Designing a nanobody against intraflagellar transport protein 25 homolog

The target is intraflagellar transport protein 25 homolog, part of the machinery that moves cargo along cilia. Its sequence is: MTDSSFSSLDAKVVLASSSDESHPPENIVDGNINTFWMSTGMFPQEFIIRFPEPTTISALTVDSYNVKKLKIEKNISQSASQFESVTEKEFESTEGHLQTNAISLNPGSATHLRFIITSGYDHFVSVHKVSIKK

The binder is a 118-residue nanobody that starts as: QWQLVESGGGLVQAGGSLRLSCTASGFTFSDYMNGWYRQTAGNEREWVAFILLDGSLIYADSVKGRFTISRDNAKNTVYLQMNSLKPEDTAVYYCATKKGIHVSRYSWGQGTPVTVSS

Structure prediction before any mutation:
């Protein structure tokens, strides 16, 4: 069961490594599990979300399909030019079913989170929603 | 009973064109996403072009502007029109189908070889 303290993001996707016009990266942050960003390029595939204010993040949830390995980074400074590794996680294969992965973080402040999908269970992967817990 | 049959491969000069066909029997192509992969010697298969369930078309960067995928639902056949062929397009081309974008299991044809001579 998803922790009810996770909330809708007030955030924007400011970078995506590939985009399909019918499944754009903005779908990651629209709060709607039925919309998704679909990657169309070679791994690695990445997207960056930006918060309007520095945000303390203790955990996040990623809803996806076919993602195998995910690396998460956060910005080192207020500029989004440098990132440091936060965590890496391998998602279980769910073969056509939604993957829901809760990822606990050491509490820290960030304005940008970078999500790097380094491998998948298929050449096509999707991300439906990212939620955070402050 | 389920079959995917490719045809249209062969030898062609660089700059030339070929049209590949893949006909399905035992199931209706338009209920699935379908397209093409290719494989060169010593390498993994790579996707080339697909028709998604919503009818949208996607192409690998290496073939954009040169290759066109289409489907004739009445003939249960998907096509790959390959123009401006280059020696690096030399590969065995495989027809592929899957239930949808989120499913990782594919059904494959036996492949049709394409050789592009310089």
């Amino acid at each position: 069961m998803t922790d009810s303290s996770f909330s809708s993001l007030d955030a924007k996707v400011v970078l995506a490594s590939s985009s399909d016009e019918s499944h754009p990266p903005e779908n990651i942050v629209d709060g709607n599990i039925n919309t998704f960003w679909m990657s169309t390029g070679m791994f690695p595939q990445e997207f960056i979300i930006r918060f309007p204010e520095p945000t303390t993040i203790s955990a996040l949830t990623v809803d996806s399909y076919n993602v195998k390995k995910l690396k998460i980074e956060k910005n080192i400074s207020q500029s989004a030019s440098q990132f440091e590794s936060v965590t890496e996680k391998e998602f279980e294969s769910t073969e056509g079913h939604l993957q829901t992965n809760a990822i606990s973080l050491n509490p820290g402040s960030a304005t940008h989170l970078r999500f790097i999908i380094t491998s998948g269970y298929d050449h096509f992967v999707s991300v439906h929603k990212v939620s955070i817990k402050k | 009973q389920w079959q995917l049959v490719e045809s249209g491969g062969g030898l062609v000069q660089a700059g030339g064109s070929l049209r590949l066909s893949c006909t399905a029997s035992g199931f209706t192509f338009s209920d699935y996403m379908n397209g093409w992969y290719r494989q060169t010697a010593g390498n993994e298969r790579e996707w080339v072009a697909f028709i998604l369930l919503d009818g949208s078309l996607i192409y690998a960067d290496s073939v954009k502007g040169r290759f066109t995928i289409s489907r004739d639902n009445a003939k249960n056949t998907v096509y790959l029109q390959m123009n401006s062929l280059k020696p690096e397009d030399t590969a065995v081309y495989y027809c592929a189908t899957k239930k949808g974008i989120h499913v990782s299991r594919y059904s494959w044809g036996q492949g049709t070889p394409v050789t592009v001579s310089s």

The site on the target combines an acidic and polar loop at Asp20 to Ser22, hydrophobic surface from Phe36, Met38, Tyr65 and Phe124, and further polar groups at Asn66, Glu95, Asp122 and His123. Numbering runs sequentially along each chain, without an antibody scheme. All structures and binding outcomes here are computed, not measured. Each variant is compared with the baseline, the best design so far.

Is predicted binding increased, decreased or unchanged by p.Asp54Asn + p.Val103Thr + p.Arg105Lys? Greatly increased. All three original residues only graze the target. Now Asn54 in CDR2 hydrogen-bonds to target Ser22, while in CDR3 Thr103 hydrogen-bonds to target Glu95 and Lys105 rests against it. Removing a negative charge beside an acidic loop and offering a hydroxyl to a carboxylate may both help. This variant becomes the baseline.

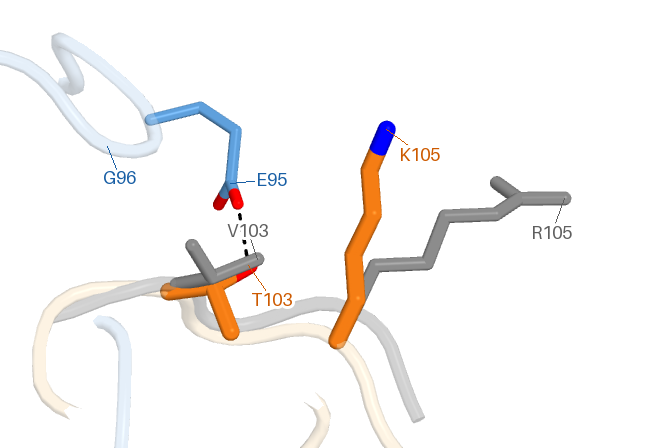
The mutations p.Val103Thr + p.Arg105Lys near target Glu95 and Gly96, with old side chains gray, new ones orange and target residues blue. Throughout, dashed lines are the polar contacts of just the one model drawn; only those that persist from model to model count as bonds in the text.

Is p.Ile58Tyr + p.His102Trp + p.Lys105Tyr predicted to outperform the baseline? No, it underperforms badly. In the baseline, CDR2's Ile58 lies against target Thr40 and Phe124, CDR3's His102 against target Phe36 and Tyr65, and Lys105 against target Glu95. The bulky new rings may crowd these places, but the variant cannot be positioned reliably, so its contacts are unknown.

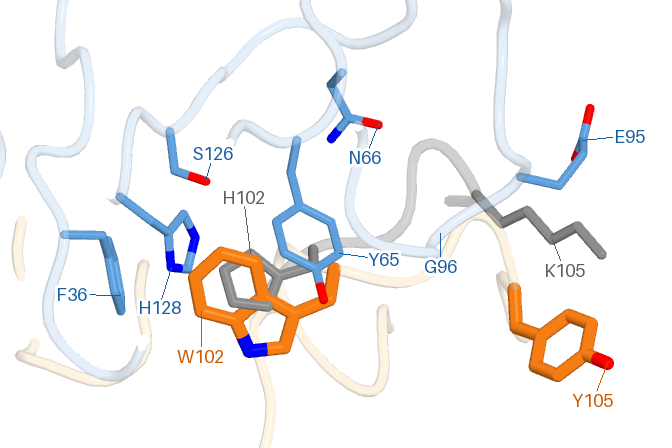
The mutations p.His102Trp + p.Lys105Tyr with target Phe36, Tyr65 and Glu95.

What is the predicted effect of p.Ser56Lys + p.His102Phe on binding? Positive. Where Ser56 in CDR2 hardly reaches target Glu21, Lys56 forms a salt bridge with it and hydrogen-bonds to the backbone of target Ser19. Phe102 keeps the histidine's packing against target Phe36 and Tyr65 and its backbone hydrogen bond to target Asn66, and adds target His128. Complementary charge and a more hydrophobic ring are both plausible causes, and both mutations carry forward.

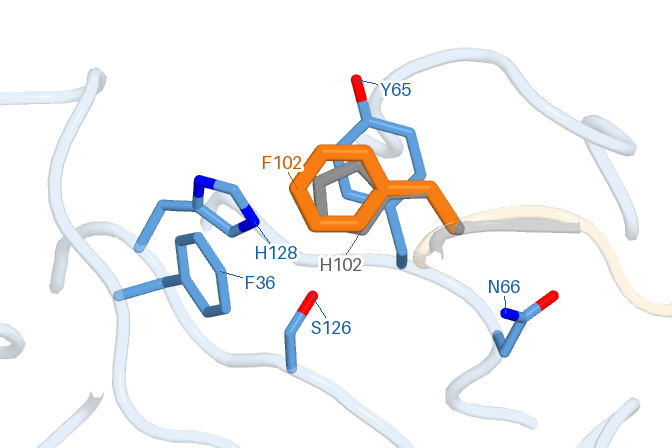
The mutation p.His102Phe with target Phe36, Tyr65 and His128.

In what direction, if any, does p.Gly100Asn + p.Ile101Tyr + p.Thr103Val move modelled binding? Steeply downward. In CDR3, position 100 has no stable contact either way, and Tyr101 adds target His23 to the isoleucine's partners, Phe36 and Met38. Val103, however, lacks the hydroxyl that bonds to target Glu95, and binder Lys105 leaves that glutamate too. This loss is a reasonable suspect, and the baseline stays.

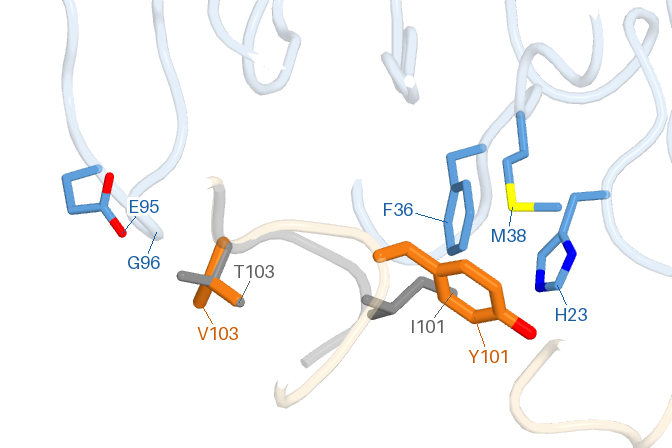
The mutations p.Ile101Tyr + p.Thr103Val with target His23, Phe36, Met38 and Glu95.

If we swap in p.Asn54Asp + p.Phe102His + p.Thr103Val, is the binder expected to hold on any differently? Yes, it loses much of its hold. No dependable pose emerges. The mutations remove the amide that bonds to target Asp20 and Ser22, the ring that reaches target His128 and the hydroxyl that bonds to target Glu95, so blame cannot be divided.

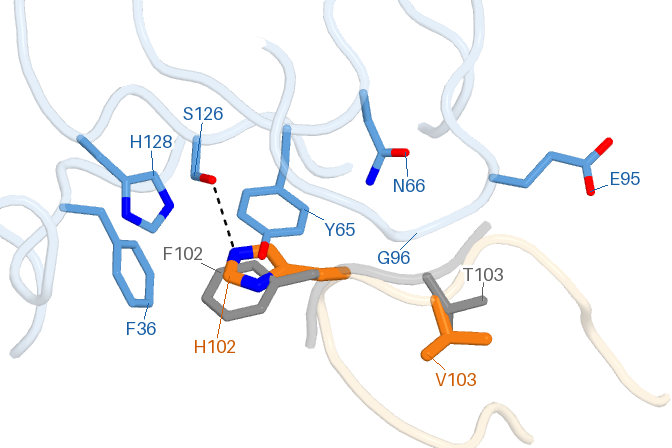
The mutations p.Phe102His + p.Thr103Val with target Phe36, Tyr65, Glu95 and His128.

Can you tell how predicted binding shifts, if at all, with p.Phe102Ile + p.Ser104Ile? It shifts far downward. In the baseline's CDR3, Ser104 bonds to target Glu95 through both backbone and side chain, and Phe102 sits among the target's aromatic rings. Isoleucine offers neither a hydroxyl nor a flat face, which may explain the drop, although the new pose is too uncertain to inspect.

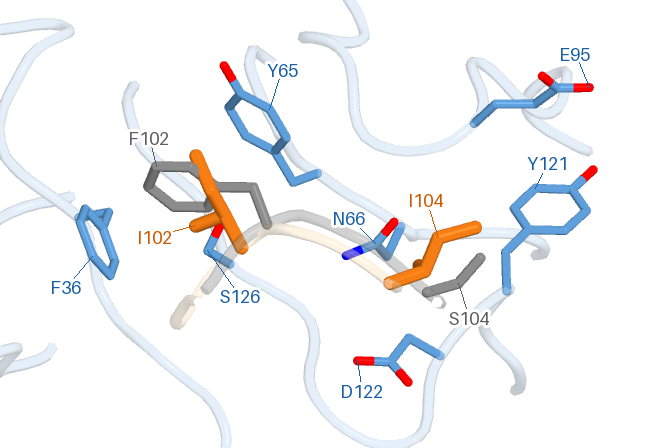
The mutations p.Phe102Ile + p.Ser104Ile with target Phe36, Tyr65, Glu95 and Asp122.

Would you class predicted binding with p.Asn54Ser + p.Phe102Tyr + p.Thr103Arg as increased, decreased or unchanged? Sharply decreased. Ser54 keeps the bond to target Asp20 but loses Ser22, and Tyr102 keeps the aromatic packing but loses the backbone bond to target Asn66. Arg103 finds no lasting partner, Ser104 stops bonding to target Glu95, and Lys56 loses its salt bridge. A positive charge near a glutamate evidently does not guarantee a contact.

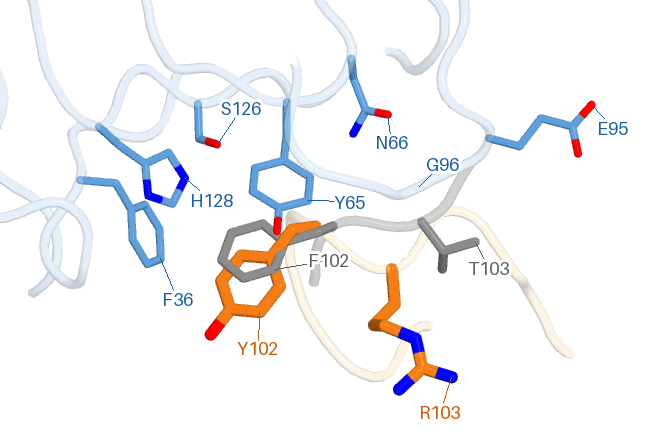
The mutations p.Phe102Tyr + p.Thr103Arg with target Phe36, Tyr65, Asn66 and Glu95.

Does p.Met33Val + p.Gly100Asn + p.Ile101Tyr outperform the baseline in computed binding? Yes, it does, and it becomes the new baseline. Val33 in CDR1 keeps target Phe124 but gives up Met38. Tyr101 keeps target Met38, trades Phe36 for Phe124 and gains a backbone bond to target Asn66, while Asn100 has no stable contact. Binder Phe50 also gains target His123, and Leu52 gains target Phe124. The same two CDR3 mutations fare poorly alongside p.Thr103Val, so context matters: keeping Thr103 may be decisive, or the smaller Val33 may make room for the tyrosine.

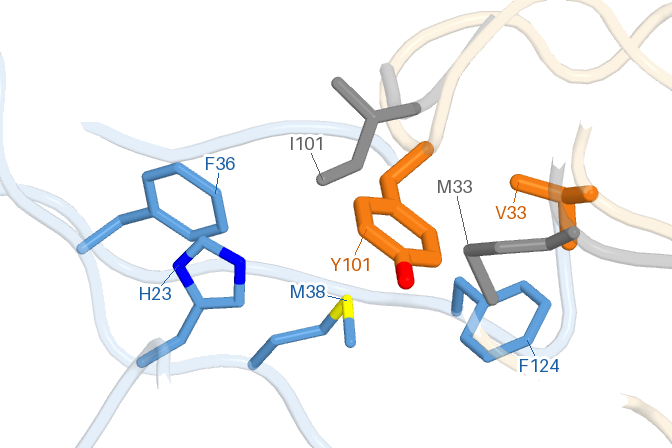
The mutations p.Met33Val + p.Ile101Tyr with target Phe36, Met38 and Phe124.

In brief, what is the effect of p.Phe50Leu + p.Asn54Asp + p.Tyr106Phe on predicted binding? Strongly negative. In the baseline, CDR2's Phe50 lies against target His123 and Phe124, and CDR3's Tyr106 hydrogen-bonds to target Asp122 and His123. The variant removes the former's ring and the latter's hydroxyl, and Asp54 may repel target Asp20. Without a trustworthy pose, these causes cannot be told apart.

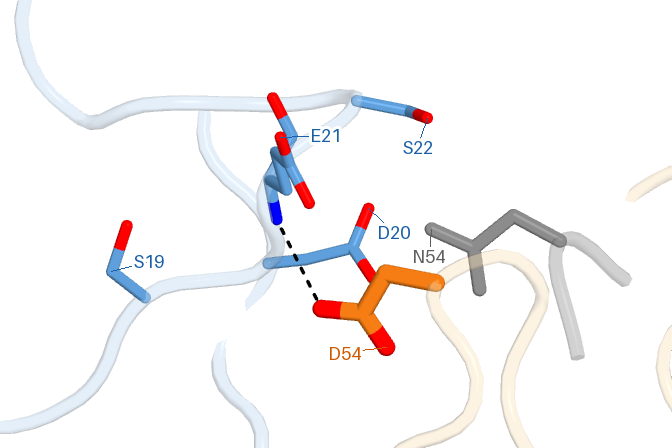
The mutation p.Asn54Asp with target Asp20, Glu21 and Ser22.

Which way, if any, does p.Asn54Asp + p.Tyr101Ile + p.Thr103Val move expected binding? Far downward. Ile101 keeps the backbone bond to target Asn66 but exchanges target Phe124 for Phe36. Asp54 loses the hydrogen bonds to target Asp20 and Ser22, and Val103 loses the bond to target Glu95. Gains elsewhere, including a salt bridge from binder Lys56 to target Asp20, apparently cannot compensate.

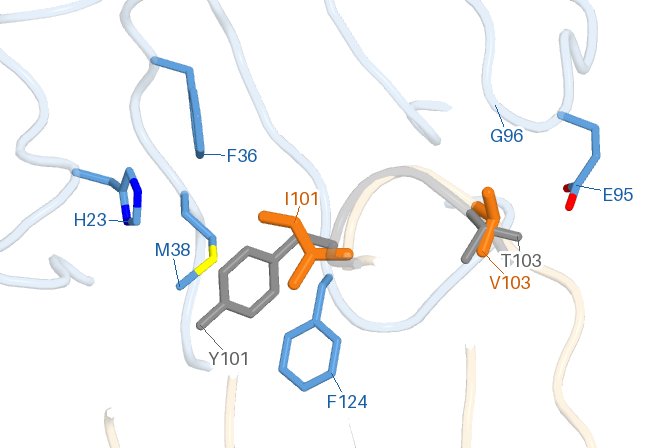
The mutations p.Tyr101Ile + p.Thr103Val with target Phe36, Met38, Glu95 and Phe124.

With p.Phe50Tyr + p.Tyr101Met swapped in, does the modelled binder hold on differently? Yes, far less well. Met101 still covers target Met38 and Phe124 but lacks the backbone bond to target Asn66. Tyr50 loses contact with target His123, and the binder's framework Tyr37 loses its hydrogen bond to that histidine. Perhaps the added hydroxyl at 50 disturbs a close fit.

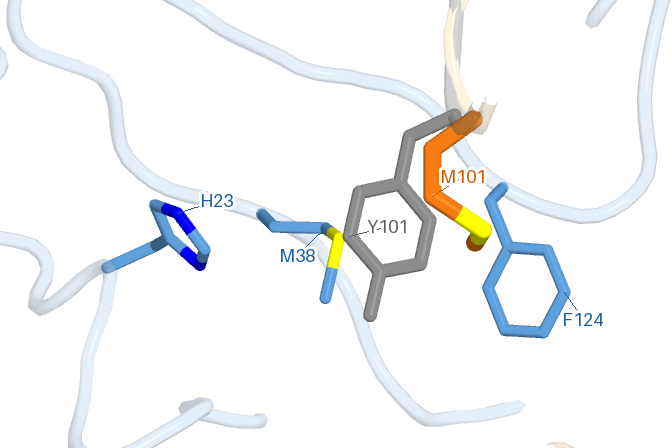
The mutation p.Tyr101Met with target His23, Met38 and Phe124.

How does predicted binding shift, if at all, with p.Leu52Met + p.Tyr101Ile? It shifts sharply downward. Leu52 in CDR2 spans target Asp20 and Phe124, whereas Met52 meets only target Met38. Ile101 is also left with Met38 alone. Binder Val33 loses target Phe124 as well, so although framework Trp47 picks it up, poorer coverage of that ring is a plausible cause.

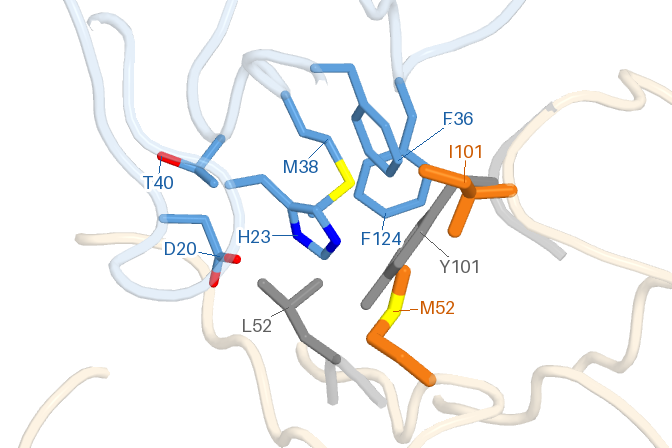
The mutations p.Leu52Met + p.Tyr101Ile with target Asp20, Met38 and Phe124.

Does p.Leu52Val + p.Ser104Asp + p.Tyr106Phe leave computed binding increased, decreased or unchanged? Greatly decreased. The variant has no reliable placement, leaving only chemical inference. Val52 may be too short to span target Asp20 and Phe124, Asp104 brings a negative charge to where serine bonds with target Glu95, and Phe106 has no hydroxyl for target Asp122 and His123.

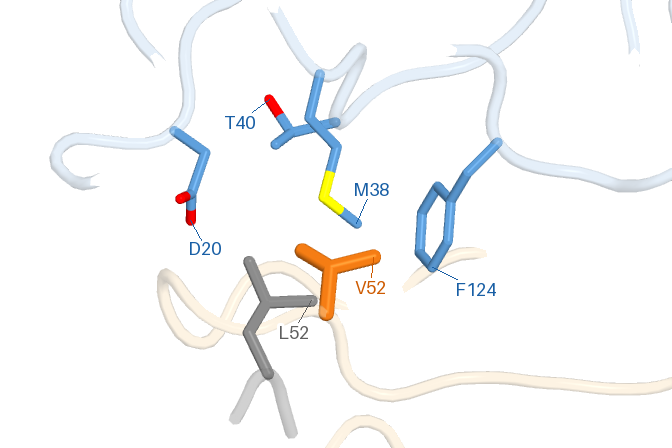
The mutation p.Leu52Val with target Asp20, Met38 and Phe124.

Is p.Lys56Arg + p.Tyr101Val + p.Lys105Arg expected to bind better than the baseline? No, it falls far short. The arginines preserve charge but lose the lysines' packing, at target Asp20 for position 56 and target Glu95 for 105. Val101 still meets target Met38 and Phe124, without the backbone bond to target Asn66. Side-chain shape seems to matter even when charge is conserved.

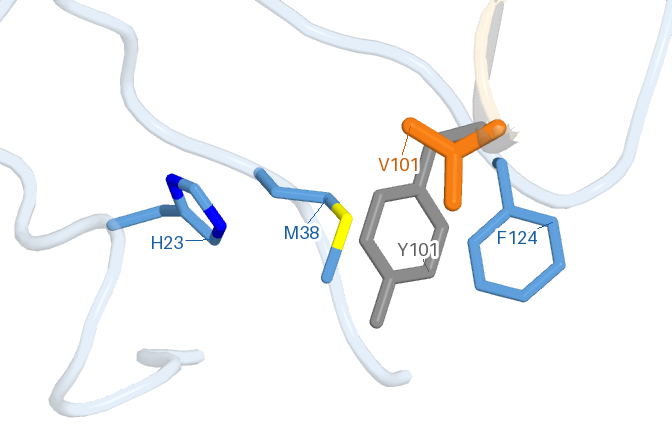
The mutation p.Tyr101Val with target His23, Met38 and Phe124.

What, in short, is the predicted effect of p.Lys56Thr + p.Tyr101Val + p.Phe102His on binding? Very negative. Thr56 no longer reaches target Asp20, Val101 retains only target Met38, and His102 keeps target Phe36, Tyr65 and Asn66 but loses His128. Each replacement is smaller, and together they probably leave too much of the surface uncovered.

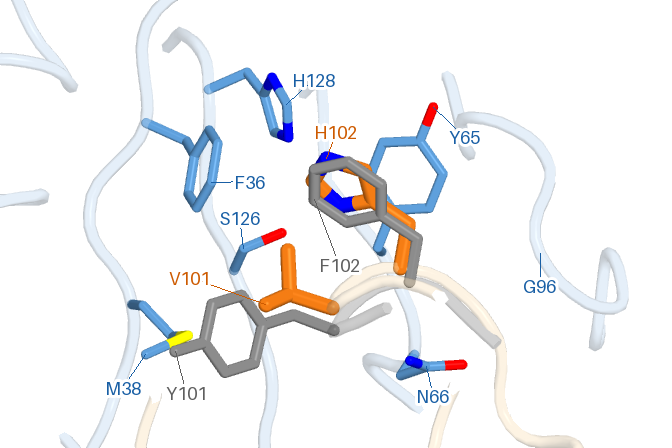
The mutations p.Tyr101Val + p.Phe102His with target Phe36, Met38, Tyr65 and His128.

In what direction, if any, does p.Asn54Asp + p.Tyr101Val + p.Thr103Val take modelled binding? A long way downward. Asp54 disengages from target Asp20 and Ser22, and Val103 cannot hydrogen-bond to target Glu95 as threonine does. Val101 loses target Phe124 but here keeps the backbone bond to target Asn66, so that bond neither requires tyrosine nor suffices to rescue a variant.

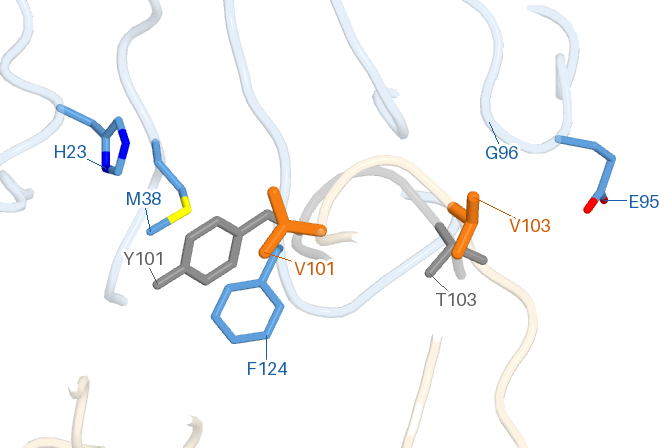
The mutations p.Tyr101Val + p.Thr103Val with target Met38, Glu95 and Phe124.

If we swap in p.Leu52Phe + p.Thr103Ser + p.Tyr106Pro, does the predicted hold change? Yes, it weakens greatly. Ser103 preserves the bond to target Glu95, and Phe52 keeps target Phe124 while trading Asp20 for Met38 and Thr40. Pro106 loses the tyrosine's bonds to target Asp122 and His123, and binder Val33 and Phe50 leave target Phe124. Either the missing tyrosine or crowding by the new ring could be responsible.

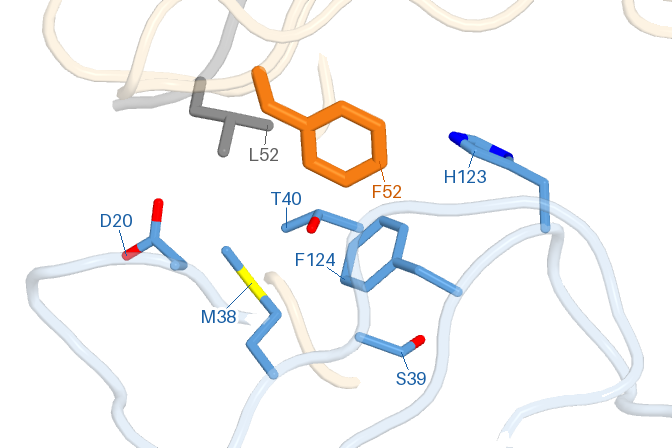
The mutation p.Leu52Phe with target Asp20, Met38, Thr40 and Phe124.

Can you say how computed binding shifts, if at all, with p.Val33Met + p.Phe102Ser? It shifts steeply downward. Met33 loses the valine's contact with target Phe124. Ser102 keeps target Tyr65 and forms a backbone-to-backbone bond with target Gly96, but gives up Phe36, His128 and Asn66. Binder Tyr101 gains target His23 and Phe36, as in its earlier pairing with Met33, suggesting that position 33 influences where the tyrosine settles.

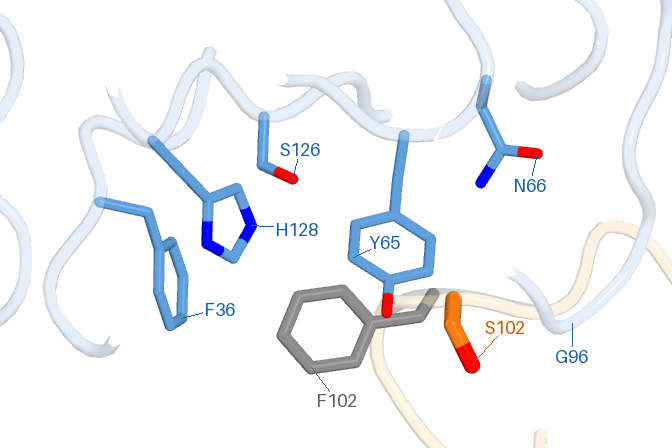
The mutation p.Phe102Ser with target Phe36, Tyr65, Gly96 and His128.

The best design overall is therefore the baseline set by p.Met33Val + p.Gly100Asn + p.Ile101Tyr, which also carries p.Asp54Asn + p.Ser56Lys + p.His102Phe + p.Val103Thr + p.Arg105Lys. It is predicted to bind far better than the start, with a confidently modelled interface. Its sequence is: QWQLVESGGGLVQAGGSLRLSCTASGFTFSDYVNGWYRQTAGNEREWVAFILLNGKLIYADSVKGRFTISRDNAKNTVYLQMNSLKPEDTAVYYCATKKNYFTSKYSWGQGTPVTVSS

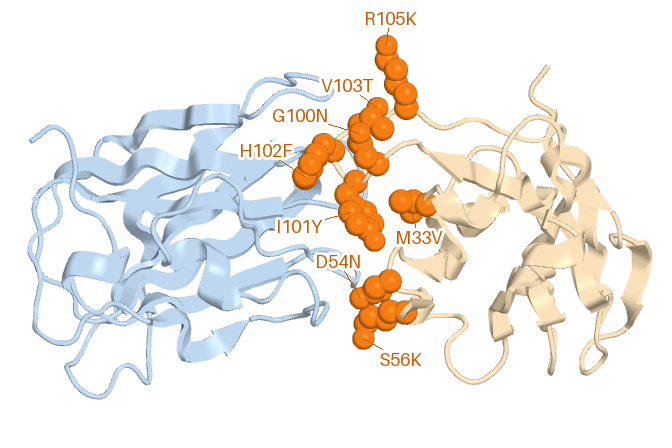
The whole final complex, with the target pale blue, the binder pale orange and side chains that differ from the start as orange spheres.

What does this target want from a binder? Since every variant combines mutations, the lessons for single positions are inferences. The predictions favor close hydrophobic packing around target Phe124, supplied by binder Val33, Phe50, Leu52, Ile58 and Tyr101, and a phenylalanine at binder position 102 against target Phe36, Tyr65 and His128. The binder's framework Tyr37 and Trp47 meet target His123, and its Lys98 forms a salt bridge with target Asp122, though no variant tests these three.

Around that core, the predictions favor neutral hydrogen-bond donors facing the target's acids: binder Asn54 for Asp20 and neighbouring Ser22, binder Thr103 and Ser104 for Glu95, and binder Tyr106 for Asp122, with lysines at 56 and 105 alongside. They disfavor combinations that put aspartate at binder position 54 or 104, strip the hydroxyl from 103, 104 or 106, replace Phe50 or Leu52, or shrink the aromatic residues at 101 and 102.